# A nanobody against bacterial acyl carrier protein

The target was bacterial acyl carrier protein: MNREEIFAKLKDLMVDKLGVDESEIKEDSNIIDDLGADSLDIVEFAMGIEDEFEIPKIPQEDIDKLTTVNAIIDYIQEKTK

The starting nanobody, numbered sequentially along the chain, was: QVQLVESGGGLVQAGGSLRLSCAASGSIEYPISTGWYRQAPGKERELVAAIALLGITEYADSVKGRFTISRDNAKNTVYLQMNSLKPEDTAVYYCNFIFYERDRGPLVEYDYWGKGTPVTVSS

Backbone model:
Amino acid sequence: MNREEIFAKLKDLMVDKLGVDESEIKEDSNIIDDLGADSLDIVEFAMGIEDEFEIPKIPQEDIDKLTTVNAIIDYIQEKTK
Amino acid sequence: QVQLVESGGGLVQAGGSLRLSCAASGSIEYPISTGWYRQAPGKERELVAAIALLGITEYADSVKGRFTISRDNAKNTVYLQMNSLKPEDTAVYYCNFIFYERDRGPLVEYDYWGKGTPVTVSS
């Protein structure tokens, strides 16, 4: 899956799980500081990524690294090769 | 069921160090916050230190610079390194794990506490 496809799907998931407007989402957005995610949002979003991209359960060490949209795209791209 | 096993407490002289450990047995699906609280006789239980999602740490002002919290996610273990101990640090120390787990579809929040480990700092 190429980066453009990942970002498009990820934006839809972020609108659904984080309750943000699509226009607020930039590749360098921080999911807490810029998009206002709380703990439940982060866990539900991680589960949504697993389901949408058919990725195995994301370990906690990896969740802790998923702070920006770019980091999330990179992670998904790595796991979907 | 998750069980919390605390270790590392005891008696220590002022200025000394202790390292507390708390290991969670069993599976933890989505840890949210892990940390340490303490309660001295006649006082309310207070936060000492915690690690939350995305590695965010919080410390009580009274321990900042002296105590360090760390976490080993592979072992579901949280540590508290306590340096430059003072008699005022005397308390029972409790570990706390807060996590979500999927229960027939929805996420359910679980909040587990250890039995407590006494720390006594003598002058």

The structures and binding effects described here, however plausible, were computed rather than measured.

## CDR1 and its neighbouring loops

Trial 1 changed E to G at binder position 29 and G to R at position 55. As a result, predicted affinity held about level. Binder G29 traded packing against target K57 for a backbone hydrogen bond to it, while binder R55 rested on target D64, which the glycine had only grazed. Any gains and losses may have cancelled, and the starting sequence remained the working design.

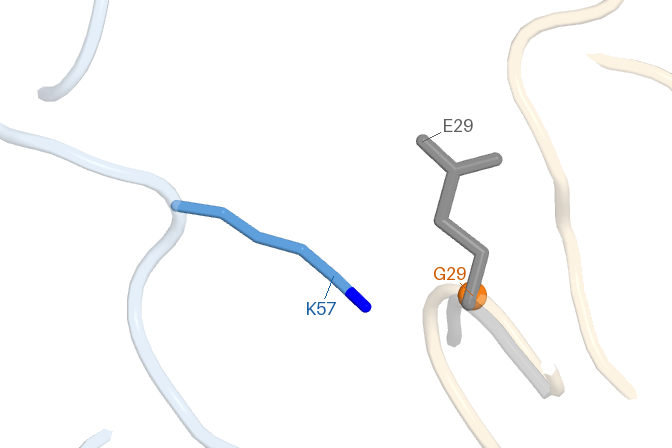
E to G at position 29 beside target K57, with the old side chain gray, the new one orange and target residues blue. Throughout, dashed lines are the polar contacts of just the one model drawn; only those that persist from model to model count as bonds in the text.

Trial 2 changed L to I at position 53 and Y to L at position 100. Judged against the working design, the pair made little difference to predicted binding. Binder I53 kept target S39 and I42 and added target I63, which binder L54 now reached too. Binder L100 covered target L40 and V43 as the tyrosine had, suggesting that this patch could accept a nonaromatic hydrophobic residue. Neither substitution was kept.

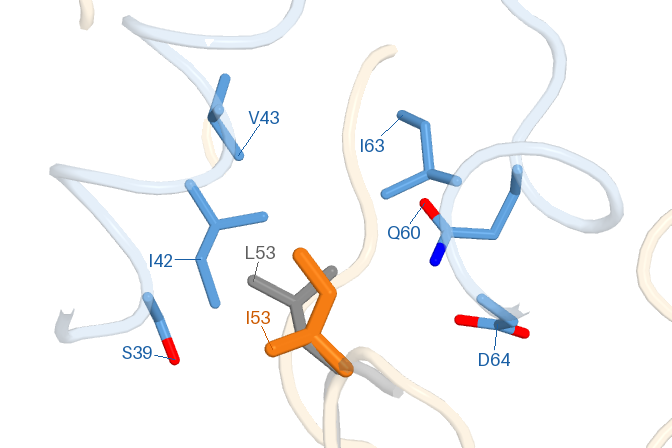
L to I at position 53, with target S39, I42 and I63.

Trial 3 changed Y to I at position 30 and P to I at position 31. This variant was predicted to bind better and became the working design. Binder I30 retained target V43 and I63 but gave up M47 and K57. Binder I31 still lay against target Q60 and added a backbone hydrogen bond to it, plausibly because isoleucine has the amide hydrogen that proline lacks. Binder R102 also formed a salt bridge with target E50 and replaced binder E29 in packing against target K57. Neither substitution could be credited alone.

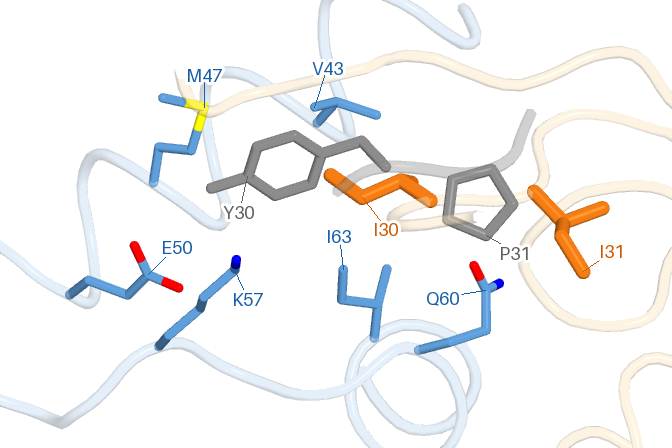
Y to I at position 30 and P to I at position 31, with target V43, K57, Q60 and I63.

## The hydrophobic surface and its charged border

Trial 4 changed L to F at position 54 and Y to W at position 100. Once these were introduced, the nanobody became a weaker predicted binder, and both were dropped. Binder F54 exchanged target I31 for L66, while binder W100 reached nothing beyond target L40 and V43 despite its bulk. Binder I32 gained target S39, but binder I31 stopped packing against target Q60. These mixed changes offered no clear cause.

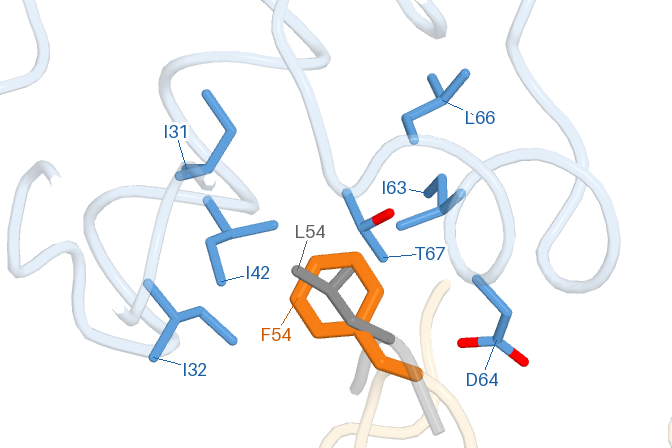
L to F at position 54, with target I31, I32, I42 and L66.

Trial 5 changed I to F at position 56 and R to L at position 102. Predicted affinity decreased as a result, and the pair was discarded. The variant could not be placed reliably on the target. Previously, binder I56 had touched target I32, and binder R102 had paired with target E50. Leucine cannot form that salt bridge, which may have contributed.

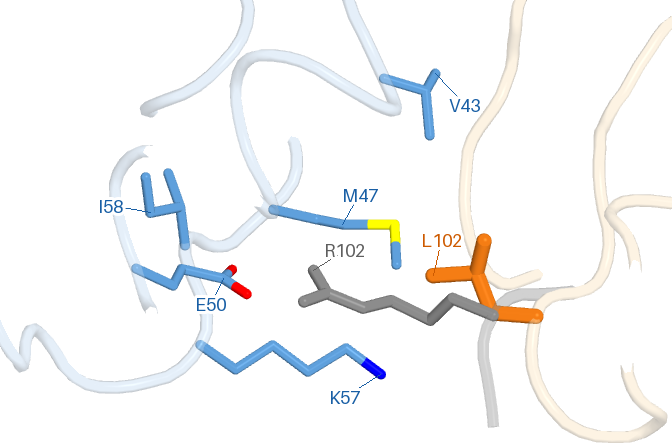
R to L at position 102, with target M47, E50 and K57.

Trial 6 changed I to S at position 31 and L to T at position 53. Compared with the working design, the pair diminished predicted binding and was not retained. Binder I31 had lain against target Q60, and binder L53 against target S39 and I42. Smaller, polar side chains probably covered these surfaces less well, though the modelled complex was too uncertain to show it.

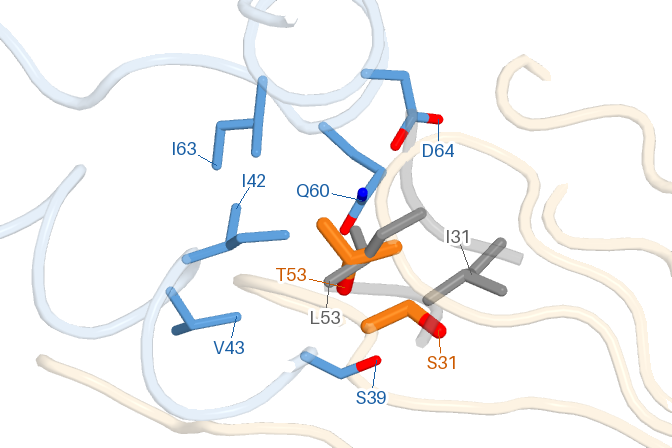
L to T at position 53 and I to S at position 31, with target S39, I42 and Q60.

Trial 7 changed I to W at position 31 and Y to R at position 100. The variant was predicted to bind far worse and was set aside. No dependable binding geometry emerged. Tryptophan may have been too bulky beside target Q60, or arginine's charge may have suited the nonpolar target L40 and V43 poorly.

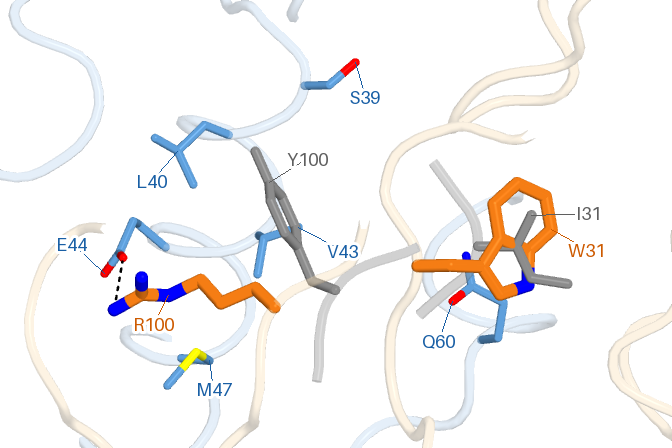
Y to R at position 100 and I to W at position 31, with target L40, V43 and Q60.

## CDR2 around target I42, I63 and D64

Trial 8 changed E to Q at position 29, L to I at position 53 and Y to F at position 100. With these in place, modelled binding was neither clearly tighter nor weaker. Binder Q29 lost the salt bridge to target K57, binder I53 again added target I63, and binder N73 lost a hydrogen bond to target D64. Binder F100 kept target L40 and V43, suggesting that the tyrosine hydroxyl was dispensable. The working design stayed unchanged.

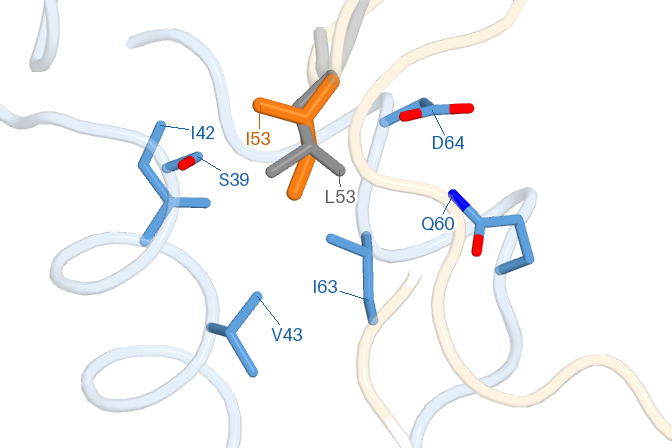
L to I at position 53, with target I42, I63 and D64.

Trial 9 changed L to I at position 53 and G to N at position 55. As a result, predicted affinity increased, and both were carried forward. Binder I53 added target I63, and binder N55 settled against target D64, where glycine had offered almost nothing. Binder R102 gained a hydrogen bond to the backbone of target I58, although binder I31 lost its packing with target Q60 and binder N73 its bond to target D64. Since I53 had appeared in two neutral trials, N55 was a plausible contributor, but no variant isolated it.

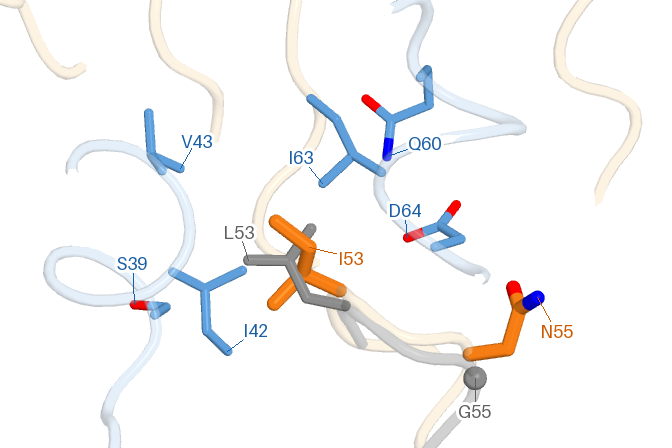
L to I at position 53 and G to N at position 55, with target I42, I63 and D64.

Trial 10 changed I to S at position 53 and L to I at position 54. Judged against the working design, the pair greatly diminished predicted binding and was rejected. The new contacts could not be modelled with confidence. Serine presumably lost hydrophobic contact with target I42 and I63, while isoleucine, branched nearer the backbone, may not have reproduced leucine's fit among target I31, I32, I42 and T67.

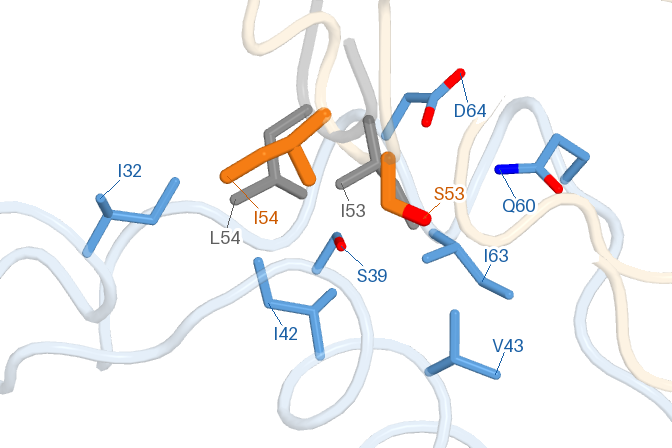
L to I at position 54 and I to S at position 53, with target I32, I42 and I63.

## CDR3 and CDR1 along the target helix from S39 to E50

Trial 11 changed N to E at position 55, R to N at position 102 and L to R at position 107. For this variant, computed binding was far worse, and nothing was kept. Binder E55 put a negative charge beside target D64. Binder N102 touched target M47 but lost arginine's links to target E50, K57 and I58. Binder R107 left target V43 and M47 for a salt bridge with target E44, which apparently could not offset the combined costs.

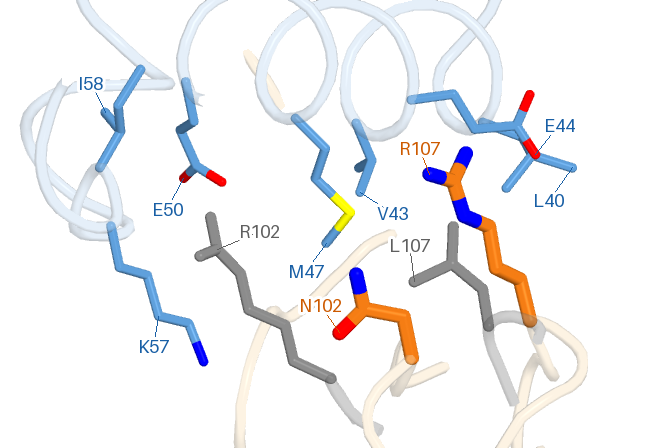
L to R at position 107 and R to N at position 102, with target V43, E44, M47 and E50.

Trial 12 changed I to K at position 31 and I to W at position 32. Once these were introduced, the nanobody became a much weaker predicted binder, so both were dropped. Binder K31 lost the backbone hydrogen bond to target Q60, and binder W32 left target S39, each now only brushing Q60. Binder I30 also lost target V43, and binder L54 lost target I31, suggesting that the larger side chains had shifted the nanobody.

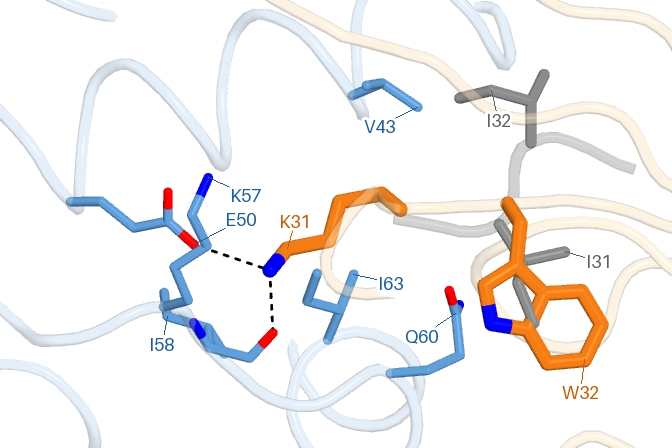
I to K at position 31 and I to W at position 32 near target V43 and Q60, with the old binder laid onto the new pose.

Trial 13 changed I to Y at position 32 and L to I at position 107. Predicted affinity fell sharply as a result, and neither was kept. Binder Y32 reached target L40 as well as S39, but binder I107 lost target V43, retaining only M47, and binder N55 came away from target D64. Either the bulk at position 32 or the altered branching at 107 could have disturbed the fit.

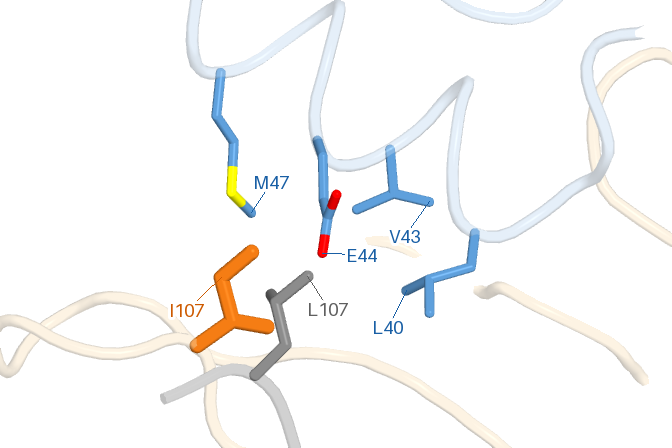
L to I at position 107, with target L40, V43, E44 and M47.

## The target pocket around I32, I42 and T67

Trial 14 changed E to D at position 29, L to Y at position 54 and Y to F at position 100. Relative to the working design, the set improved predicted binding, and all three were adopted. Binder Y54 lost target I31 but added I63 and L66, kept its backbone bond to target D64, and hydrogen bonded to the backbone of target L66. Phenylalanine had lacked that last bond in trial 4, so the hydroxyl may have mattered, although the accompanying substitutions differed. Binder F100 preserved its position's contacts, while binder D29 gave up the salt bridge to target K57 and binder I53 lost target S39.

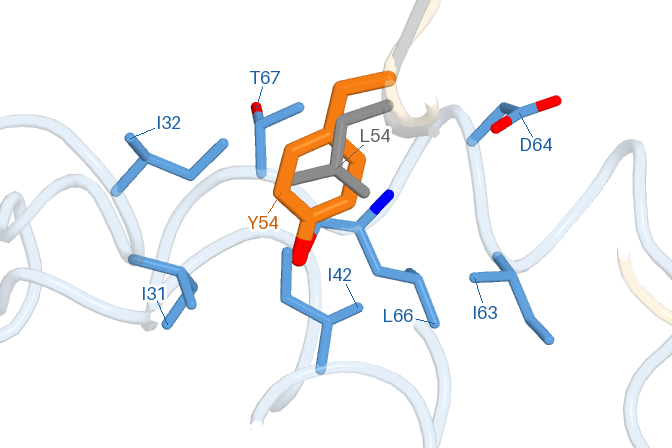
L to Y at position 54, with target I32, I42, I63, D64, L66 and T67.

Trial 15 changed Y to N at position 54 and F to H at position 100. The resulting interface was predicted to bind far worse, and the variant was discarded. Binder N54 kept target I32, touched D38 and hydrogen bonded to S39, but lost target I42, I63, D64, L66 and T67. Binder H100 kept target V43 and lost L40. Both polar replacements seemed poorly matched to these largely hydrophobic sites.

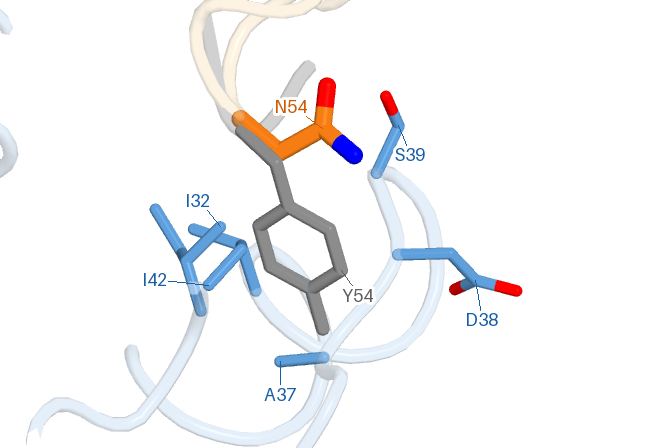
Y to N at position 54 near target I32, D38 and S39, with the old binder laid onto the new pose.

## The edges of the interface

Trial 16 changed I to V at position 32 and I to V at position 98. With these introduced, the nanobody became a tighter predicted binder, and both entered the working design. Binder V32 still touched target S39, while position 98 had no consistent target contact before or after. Binder I30 exchanged target V43 for Q60, and binder L107 gained target E44. Smaller side chains may have let the loops settle, but the contacts did not clearly explain the gain.

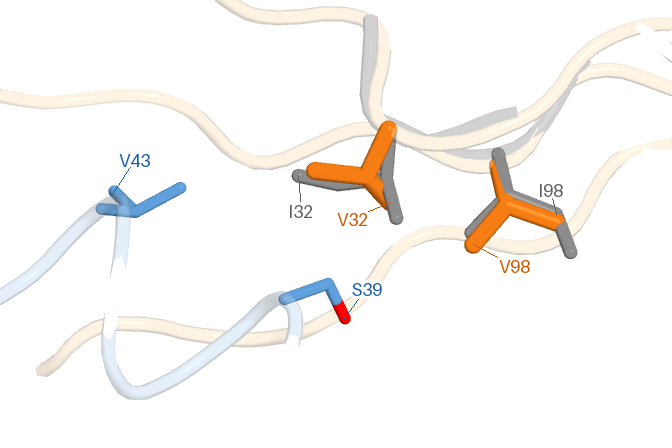
I to V at positions 32 and 98, with target S39 and V43.

Trial 17 changed I to L at position 56 and R to N at position 102. As a result, predicted affinity dropped steeply, and the pair was rejected. Either residue at position 56 only skimmed target I32. Binder N102 kept target M47 but lost the salt bridge to target E50, the packing with K57 and the bond to the I58 backbone. Those losses seemed the likelier cause, and a new salt bridge from binder D29 to target K57 did not compensate.

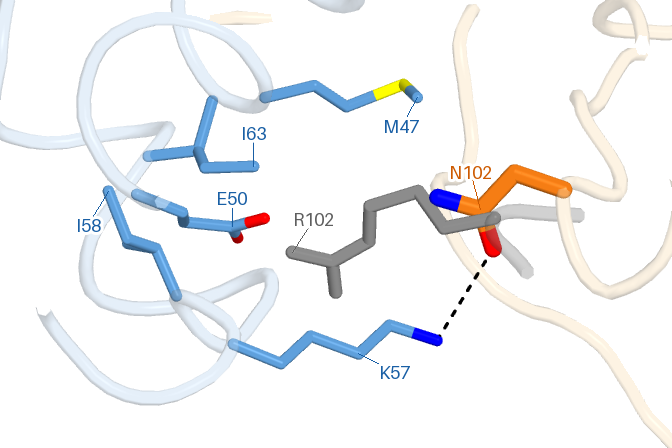
R to N at position 102, with target M47, E50, K57 and I58.

## The whole interface

The best design came from trial 16. It was predicted to bind far better than the starting nanobody, with moderate confidence in the modelled interface, and carried the new residues D29, I30, I31, V32, I53, Y54, N55, V98 and F100.

Its sequence was: QVQLVESGGGLVQAGGSLRLSCAASGSIDIIVSTGWYRQAPGKERELVAAIAIYNITEYADSVKGRFTISRDNAKNTVYLQMNSLKPEDTAVYYCNFVFFERDRGPLVEYDYWGKGTPVTVSS

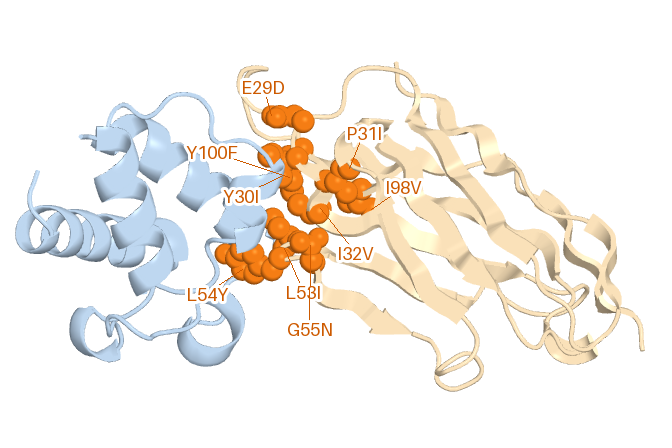
The final complex, with the target pale blue, the binder pale orange and side chains that differ from the start as orange spheres.

The predictions favored hydrophobic coverage of the target's helices, bordered by specific polar contacts, although every preference was inferred from combined substitutions. In CDR2, they favored isoleucine at 53 against target I42 and I63, and tyrosine at 54 to fill the adjoining pocket and bond to the backbone of target L66. A neutral asparagine at 55 suited target D64, which also paired with binder framework R71.

In CDR1, they favored isoleucines at 30 and 31, with a backbone hydrogen bond to target Q60, and a small valine at 32. In CDR3, they favored a hydrophobic residue such as phenylalanine at 100 over target L40 and V43, leucine at 107 over target V43 and M47, and arginine at 102 reaching target E50, while binder D103 paired with target K57.

The predictions weighed against small polar residues at 53 or 54, large aromatics at 31 or 32, negative charge at 55, arginine or histidine at 100, and replacing binder R102 or L107. A new salt bridge elsewhere did not rescue designs that gave up these central contacts.